What makes a minibinder better against a putative TetR family regulator?

The target is a putative TetR family transcriptional regulator from Actinomycetes, and the binder is a 64-residue minibinder.

Target sequence: MGTRDADTGRQSIMLAVWQLIAHHGIEAVTFRRVAERAHVSVGRIQHHYGTRDALVRAACAAMIEGAHAQYQELPDDPSARLKHILLHALPDSPRARFGASVWHAYLAKSVDDAEISRLLAETKRGTEDECVRLIKLSTRPPGDIDARIAARRLLALADGLTVRVLIGDLSGREAHELLESELAALGR

Starting binder sequence: DEDEKDEYDELTKEFDNLMEEFAEARRRKSRRRRRRKDDDDDDDEDELEELLRKLWKKMLSFFV

Structure prediction before any mutation:
């Protein structure tokens, strides 16, 4: 009973934070606005998180933990998982744009927040390590160094294309075609 | 483009509607008329909690 209420309260607060960031930027996150969207009291949020920065950091950690959990539920097919990591991050749909927007808001915040910087860097390192594992299982390129280099190139490309799609410079289609071409070249 | 904007707005409305429904169910349970309540109110709240959990998982799938 109390555990269910605590979980739904926390989930409601985290969803409200992410919605605020995606629609209005990270500076829009205040206890008052989160309380209004989540339909909880300001006092409840302040009691559990203490400061606005702690709330913002908790939502970053929850985003990362949740993304990890969702990834683990995907079918165990290395080629499909590699495509997922590289292609489903591109903001070519409203859902992907929501996620990319929140991620890039935290990326900007990391410039002056060491905990957020650490969380994002650990996430990128883990994503690269997983890409290395998947490349070895799906394409069999020569040597571990070659797989690491390929993973870095592909992730850097996906990250750069995501920025250009977000700002309207490239279409999602153009970005998808380029990434898929690079993936196909890897399998040779 | 217009179709992507419409889908985004619908997701936002879905979130806001669910949160309002959930808040109303919580207010009803916490402050009133529990002398008139029966097990149906708990069933309604359980359904809203399940919808929130589904929305939670859906929103998490938007992140890398």
């Amino acid at each position: 009973m109390g555990t269910r209420d605590a979980d739904t309260g926390r989930q409601s607060i985290m969803l409200a934070v992410w919605q605020l960031i995606a629609h209005h930027g990270i500076e829009a996150v205040t206890f008052r606005r989160v309380a209004e969207r989540a339909h909880v009291s300001v006092g409840r949020i302040q009691h559990h998180y203490g400061t606005r920065d702690a709330l913002v950091r908790a939502a970053c950690a929850a985003m990362i933990e949740g993304a990890h959990a969702q990834y683990q539920e995907l079918p165990d097919d290395p080629s499909a998982r590699l495509k997922h990591i590289l292609l489903h991050a591109l903001p070519d749909s409203p859902r992907a744009r929501f996620g990319a927007s929140v991620w890039h808001a935290y990326l900007a915040k990391s410039v002056d927040d060491a905990e957020i910087s650490r969380l994002l860097a650990e996430t990128k390192r883990g994503t690269e390590d997983e890409c290395v594992r998947l490349i070895k299982l799906s394409t069999r390129p020569p040597g571990d160094i070659d797989a690491r280099i390929a993973a870095r190139r592909l992730l850097a490309l996906a990250d750069g294309l995501t920025v250009r799609v977000l700002i309207g410079d490239l279409s999602g289609r153009e970005a998808h075609e380029l990434l898929e071409s690079e993936l196909a070249a890897l399998g040779r | 483009d217009e179709d992507e904007k419409d889908e985004y707005d619908e997701l936002t409305k879905e979130f806001d509607n669910l949160m309002e429904e959930f808040a109303e169910a919580r207010r009803r349970k916490s402050r009133r008329r529990r002398r008139r309540k029966d097990d149906d109110d708990d069933d309604d709240e359980d359904e809203l909690e399940e919808l929130l959990r589904k929305l939670w998982k859906k929103m998490l799938s938007f992140f890398v």

Every structure and outcome below is a prediction model's opinion of the interface, and none of it was measured at the bench.

The first mutant carried two replacements, leucine 11 to isoleucine in helix 1 and phenylalanine 62 to tyrosine in helix 2. The model had no settled pose for the starting design, so neither old residue could be assigned a contact. Binding by the double mutant was predicted to be about the same as that of the starting design, which stayed the current lead. The mutant had no reliable pose either, so there are no contacts to explain the result.

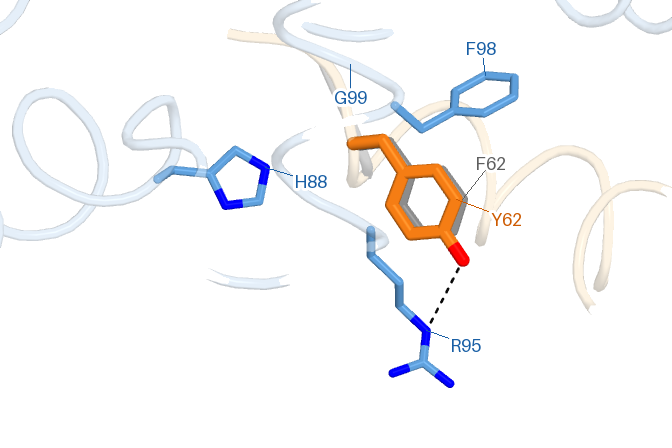
Phenylalanine 62 to tyrosine, with the old side chain in gray, the new one in orange and the target's His88, Arg95, Phe98 and Gly99 in blue. Only one of the repeated predictions is pictured each time, with dashes for its possible hydrogen bonds; the description keeps to bonds found in a majority of the models.

The next mutant had a single replacement, leucine 11 to valine, again with no contacts known for the old leucine. If the binder is given this valine, it will likely bind the target far better, so valine 11 was carried forward. The model now settled on a pose, with Val11 against the target's Pro94, Arg97 and Phe98. The smaller side chain may simply fit better beside the proline and the phenylalanine ring.

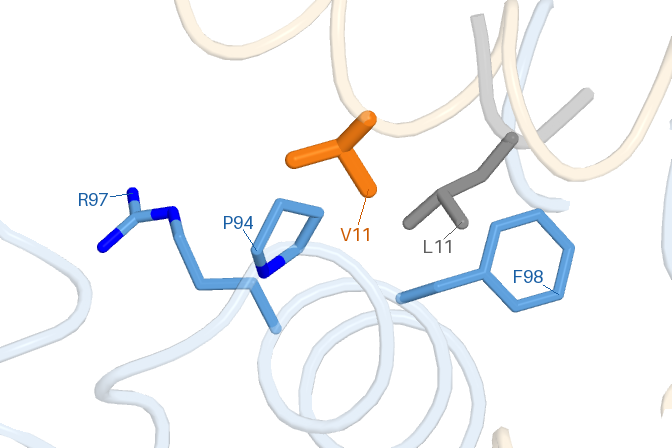
Leucine 11 to valine near the target's Pro94, Arg97 and Phe98, with the old binder laid onto the new pose.

Then came phenylalanine 22 to tyrosine, in helix 1. In the current lead, Phe22 lay against the target's Gln11 and Leu15. In terms of binding the target, the tyrosine presumably made the binder far inferior to the current lead, which was kept. The confident pose vanished, so there were no new contacts to read. Tyrosine keeps the ring and adds only a hydroxyl, and the contacts don't say why that should cost so much here.

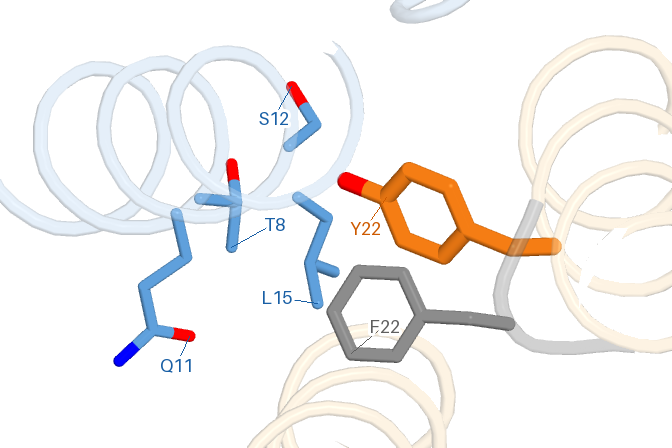
Phenylalanine 22 to tyrosine, with the target's Thr8, Gln11, Ser12 and Leu15.

Another mutant paired alanine 23 to phenylalanine with arginine 33 to leucine, both in helix 1. Ala23 had only grazed the target's His39, while Arg33 formed a salt bridge with the target's Asp5. Binding by this mutant was predicted to be about level with that of the current lead, which stayed unchanged. Phe23 reached Ser12, Arg37, Ala38 and His39 on the target, but Leu33 had no lasting contact. The new aromatic contacts may have offset the lost charge pair, though the two effects weren't separated.

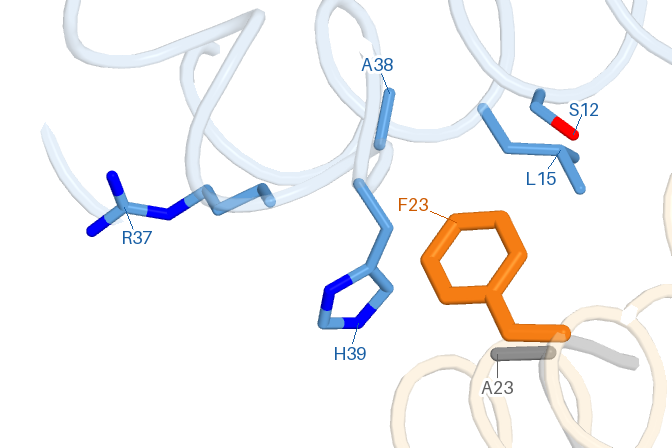
Alanine 23 to phenylalanine, with the target's Ser12, Leu15, Arg37, Ala38 and His39.

Next, threonine 12 became lysine and arginine 33 became lysine. Thr12, in helix 1, had touched the target's Ala22, His23 and Phe98, and Arg33 still had its salt bridge with Asp5. If the binder is given both lysines, it will likely bind the target better, and both were carried forward. Lys12 kept His23 and Phe98, and Lys33 kept the salt bridge, as its positive charge would allow. Elsewhere, the binder's Tyr8 gained contact with the target's Arg97 and a hydrogen bond to Ser101. Those gains may have helped, but neither replacement can be credited alone.

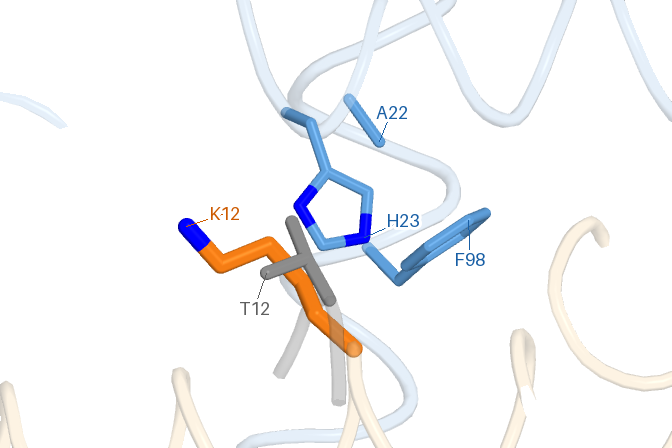
Threonine 12 to lysine, with the target's Ala22, His23 and Phe98.

The following mutant combined lysine 33 to glutamate with glutamate 49 to aspartate, the latter in helix 2. Lys33 paired with the target's Asp5, and Glu49 both touched and formed a salt bridge with the target's Arg4. In terms of binding the target, the two replacements presumably made the binder roughly on par with the current lead, which stayed. Glu33 now sat near Asp5 with the same charge, and the shorter Asp49 lost Arg4. With both salt bridges gone and little predicted change, these charge pairs may contribute only modestly.

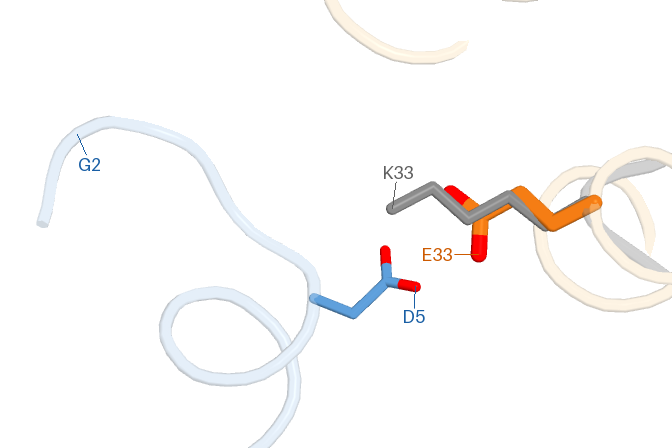
Lysine 33 to glutamate, with the target's Gly2 and Asp5.

Then aspartate 16 was changed to glutamine and leucine 52 to arginine. Asp16, in helix 1, hydrogen-bonded to the target's Gln19 and His23 and lay against His23, while Leu52, in helix 2, touched Thr8. Binding by this mutant was predicted to fall far short of the current lead's, so neither replacement was kept. Gln16 held on to Gln19 but lost His23, and Arg52 still touched Thr8. Losing the acidic partner for His23 is a plausible cause, but the pair was never split.

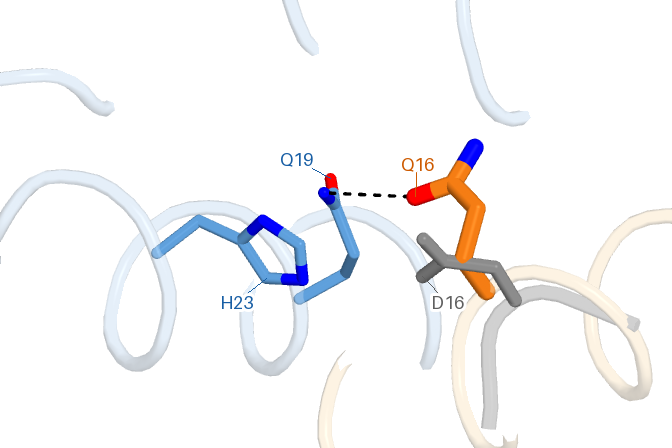
Aspartate 16 to glutamine, with the target's Gln19 and His23.

A mutant with four replacements followed: glutamate 7 to proline, tyrosine 8 to aspartate, aspartate 46 to lysine and phenylalanine 63 to leucine. Near the start of helix 1, Glu7 just brushed the target's Pro94, and Tyr8 touched Arg97 and Phe98 and hydrogen-bonded to Ser101. In helix 2, Asp46 had no lasting contact, and Phe63 sat among Trp18, Met63, Phe98, Gly99 and Val102. If the binder is given all four, it will likely bind the target better, and all four were carried forward. Pro7 now lay against Pro94, Asp8 formed a salt bridge with Arg97, and Leu63 kept all its neighbors except Gly99. Lys46 still touched nothing lasting. The opposite charges of Asp8 and Arg97 may be part of the gain, but the four weren't tested apart.

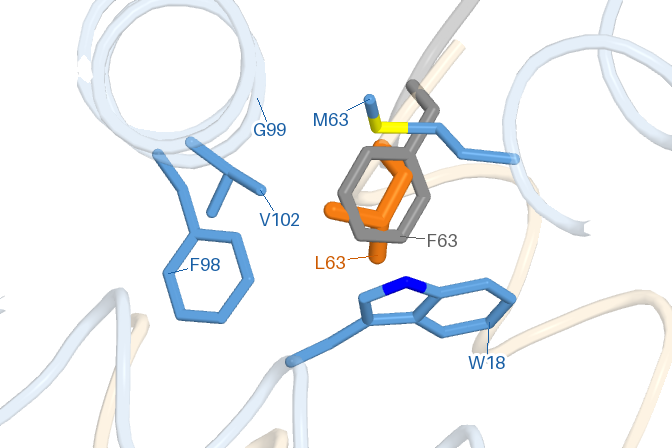
Phenylalanine 63 to leucine, with the target's Trp18, Met63, Phe98, Gly99 and Val102.

Next came arginine 26 to leucine, glutamate 49 to aspartate, lysine 57 to aspartate and leucine 60 to phenylalanine. Arg26, in helix 1, hydrogen-bonded to the target's Thr8 and Ser12. In helix 2, Glu49 paired with Arg4, Lys57 paired with Glu73, and Leu60 lay against Trp18 and Gly66. In terms of binding the target, this set presumably made the binder far inferior to the current lead, which was kept. No dependable pose remained. Aspartate 57 would put a negative charge where Lys57 had met Glu73, one possible cause among four.

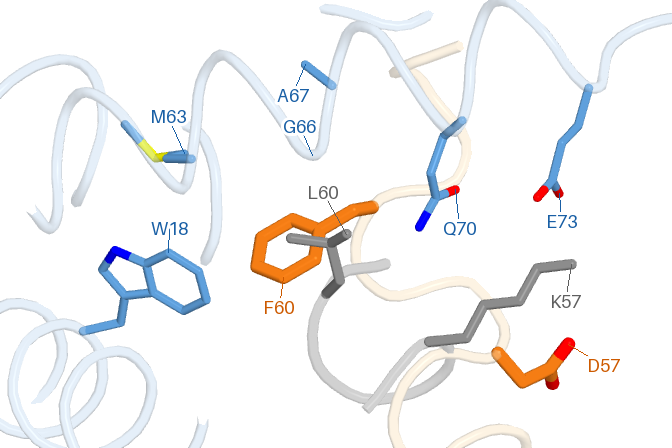
Leucine 60 to phenylalanine and lysine 57 to aspartate, the variant laid onto the earlier design's pose, with the target's Trp18, Met63, Gly66, Ala67, Gln70 and Glu73.

Phenylalanine 15 to tryptophan and leucine 60 to alanine were tried together. Phe15, in helix 1, touched the target's Gln19 and Phe98, and Leu60 still touched Trp18 and Gly66. Binding by this mutant was predicted to be far weaker than the current lead's, so the lead stayed. The pose was lost again. One side chain grew and the other shrank, so a poorer fit is a fair guess, but which one mattered is unknown.

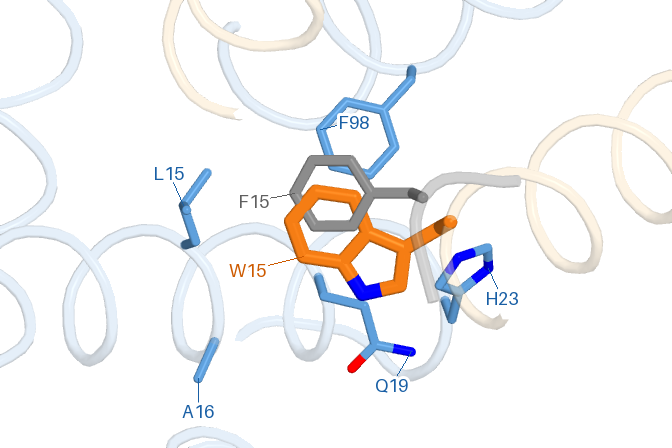
Phenylalanine 15 to tryptophan, with the target's Leu15, Ala16, Gln19, His23 and Phe98.

Phenylalanine 22 to tyrosine came up again, now with serine 30 to asparagine. Phe22 touched the target's Thr8, Gln11, Ser12 and Leu15, and Ser30, also in helix 1, touched nothing lasting. If the binder is given this pair, it will likely bind the target about equally well, and the lead didn't change. Tyr22 lost Thr8 but hydrogen-bonded to Gln11, a possible trade, while Asn30 only skimmed Asp5.

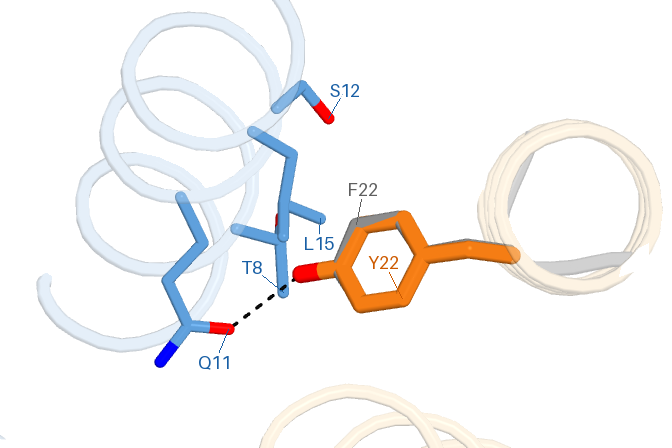
Phenylalanine 22 to tyrosine, with the target's Thr8, Gln11, Ser12 and Leu15.

Another mutant carried methionine 19 to leucine and arginine 27 to glutamate, both in helix 1. Met19 touched the target's Leu15, Ala16 and Gln19, and Arg27 was only marginally near His39. In terms of binding the target, the pair presumably left the binder about on par with the current lead, which stayed. Leu19 kept Leu15 and Gln19, and Glu27 gained a hydrogen bond to His39. Leucine is also greasy, which may be why the change at 19 was tolerated.

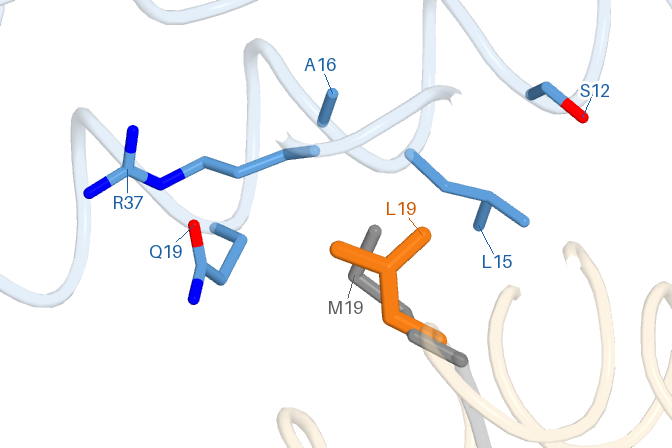
Methionine 19 to leucine, with the target's Ser12, Leu15, Ala16, Gln19 and Arg37.

Then four replacements came together: valine 11 to glutamate, lysine 29 to alanine, glutamate 49 to glutamine and lysine 57 to leucine. Val11 lay against the target's Pro94, Arg95 and Phe98, Lys29 paired with Asp5, Glu49 with Arg4, and Lys57 with Glu73. Binding by this mutant was predicted to trail that of the current lead, which was kept. Glu11 kept Pro94 and Phe98, but all three salt bridges disappeared. Losing that much charge pairing at once may explain the drop, with no single replacement to blame.

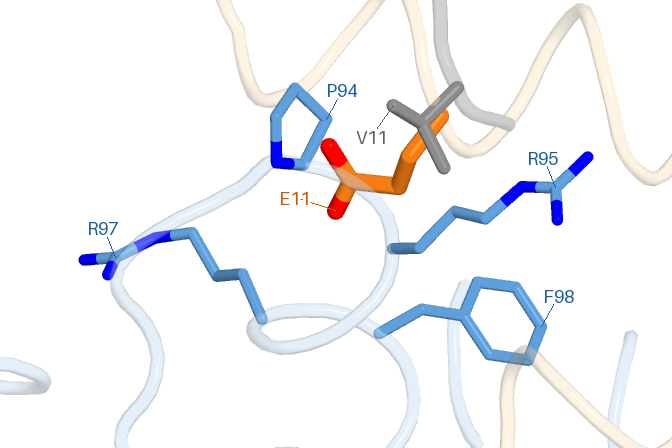
Valine 11 to glutamate, with the target's Pro94, Arg95, Arg97 and Phe98.

The next set was methionine 19 to leucine, lysine 57 to leucine, phenylalanine 62 to valine and leucine 63 to asparagine. Met19 and Lys57 had the contacts already described. Phe62 lay against the target's Arg95 and Phe98, with a backbone-to-backbone hydrogen bond to Gly99, and Leu63 sat among Trp18, Met63, Phe98 and Val102. If the binder is given these four, it will likely bind the target far worse, so none was kept. The pose disappeared. A polar asparagine among those greasy neighbors is a reasonable suspect, but not an isolated one.

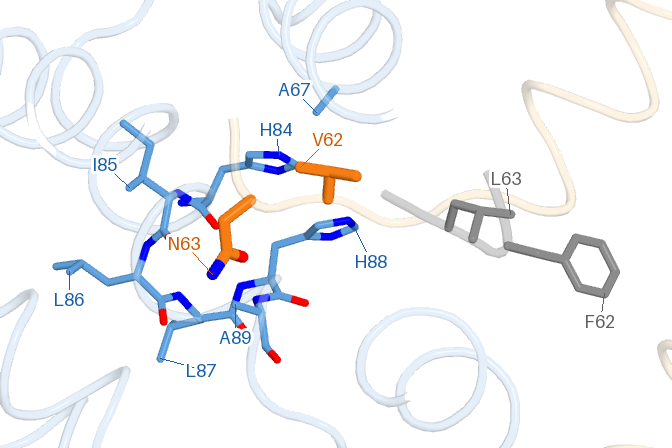
Leucine 63 to asparagine and phenylalanine 62 to valine, the variant laid onto the earlier design's pose, with the target's Ala67, His84, Ile85, Leu86, Leu87, His88 and Ala89.

After that came valine 11 to leucine, aspartate 16 to histidine, arginine 27 to lysine and arginine 53 to alanine. Val11 and Asp16 had their usual partners, Arg27 merely grazed His39, and Arg53, in helix 2, had no lasting contact. In terms of binding the target, this set presumably made the binder far inferior to the current lead, which stayed. Again no trustworthy pose was left. Histidine 16 gives up the acid that faced His23, which may have hurt, though leucine 11 is just as open to suspicion.

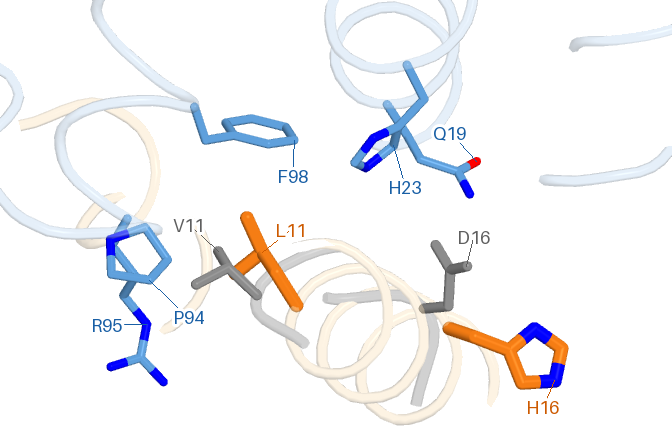
Valine 11 to leucine and aspartate 16 to histidine, with the target's Gln19, His23, Pro94, Arg95 and Phe98.

The next mutant had phenylalanine 22 to tyrosine alone, with Phe22 touching Thr8, Gln11, Ser12 and Leu15 as before. Binding by this mutant was predicted to resemble that of the current lead, which was kept. Tyr22 hydrogen-bonded to Gln11 and still touched Ser12 and Leu15, though the binder's Glu49 lost Arg4. The new polar contact may balance what was lost.

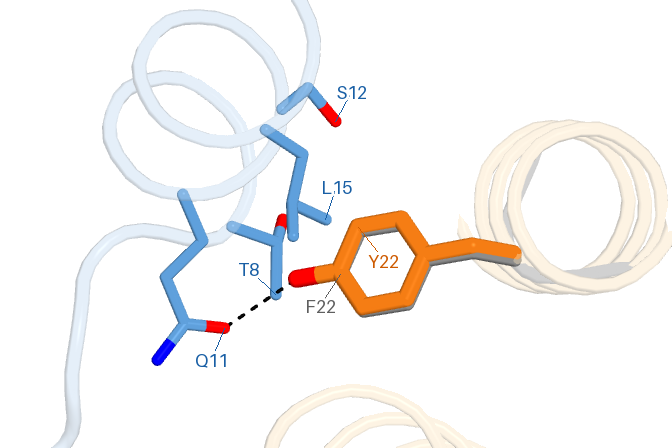
Phenylalanine 22 to tyrosine as a lone replacement, with the target's Thr8, Gln11, Ser12 and Leu15.

That was the last trial, so the best design overall is the mutant that brought in proline 7, aspartate 8, lysine 46 and leucine 63, on top of valine 11, lysine 12 and lysine 33. It is predicted to bind far better than the starting design.

Final binder sequence: DEDEKDPDDEVKKEFDNLMEEFAEARRRKSRRKRRRKDDDDDDDEKELEELLRKLWKKMLSFLV

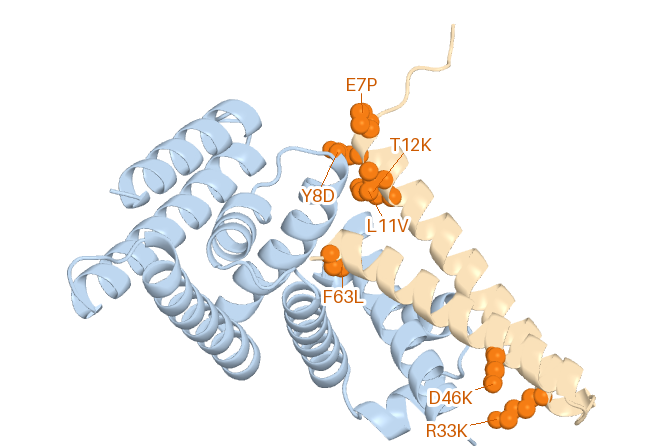
The whole final complex, with the target in pale blue, the binder in pale orange and the side chains that differ from the start as orange spheres.

So what does this target want? The predictions favor two helices with a greasy face. In helix 1 that means Val11, Phe15, Met19 and Phe22, and in helix 2 Trp56, Met59, Leu60, Phe62 and Leu63, set around the target's Leu15, Trp18, Met63 and Phe98. Valine at 11 has the clearest support, because it was tested alone. Leucine can stand in at 19, and tyrosine at 22 was neutral in the final background but very costly in an earlier one. I'd avoid resizing 15 and 60 together, or putting a polar residue at 63, though those warnings come from combined replacements.

Around that face, the predictions favor an acid at 16 near His23, since both sets that removed it did far worse, and an acid at 8 for Arg97. Lysine at 12 sits well against His23 and Phe98. Lysine at 57 suits Glu73, and an acid there looks risky. The salt bridges from 33 to Asp5 and from 49 to Arg4 look more expendable, since losing both together changed little.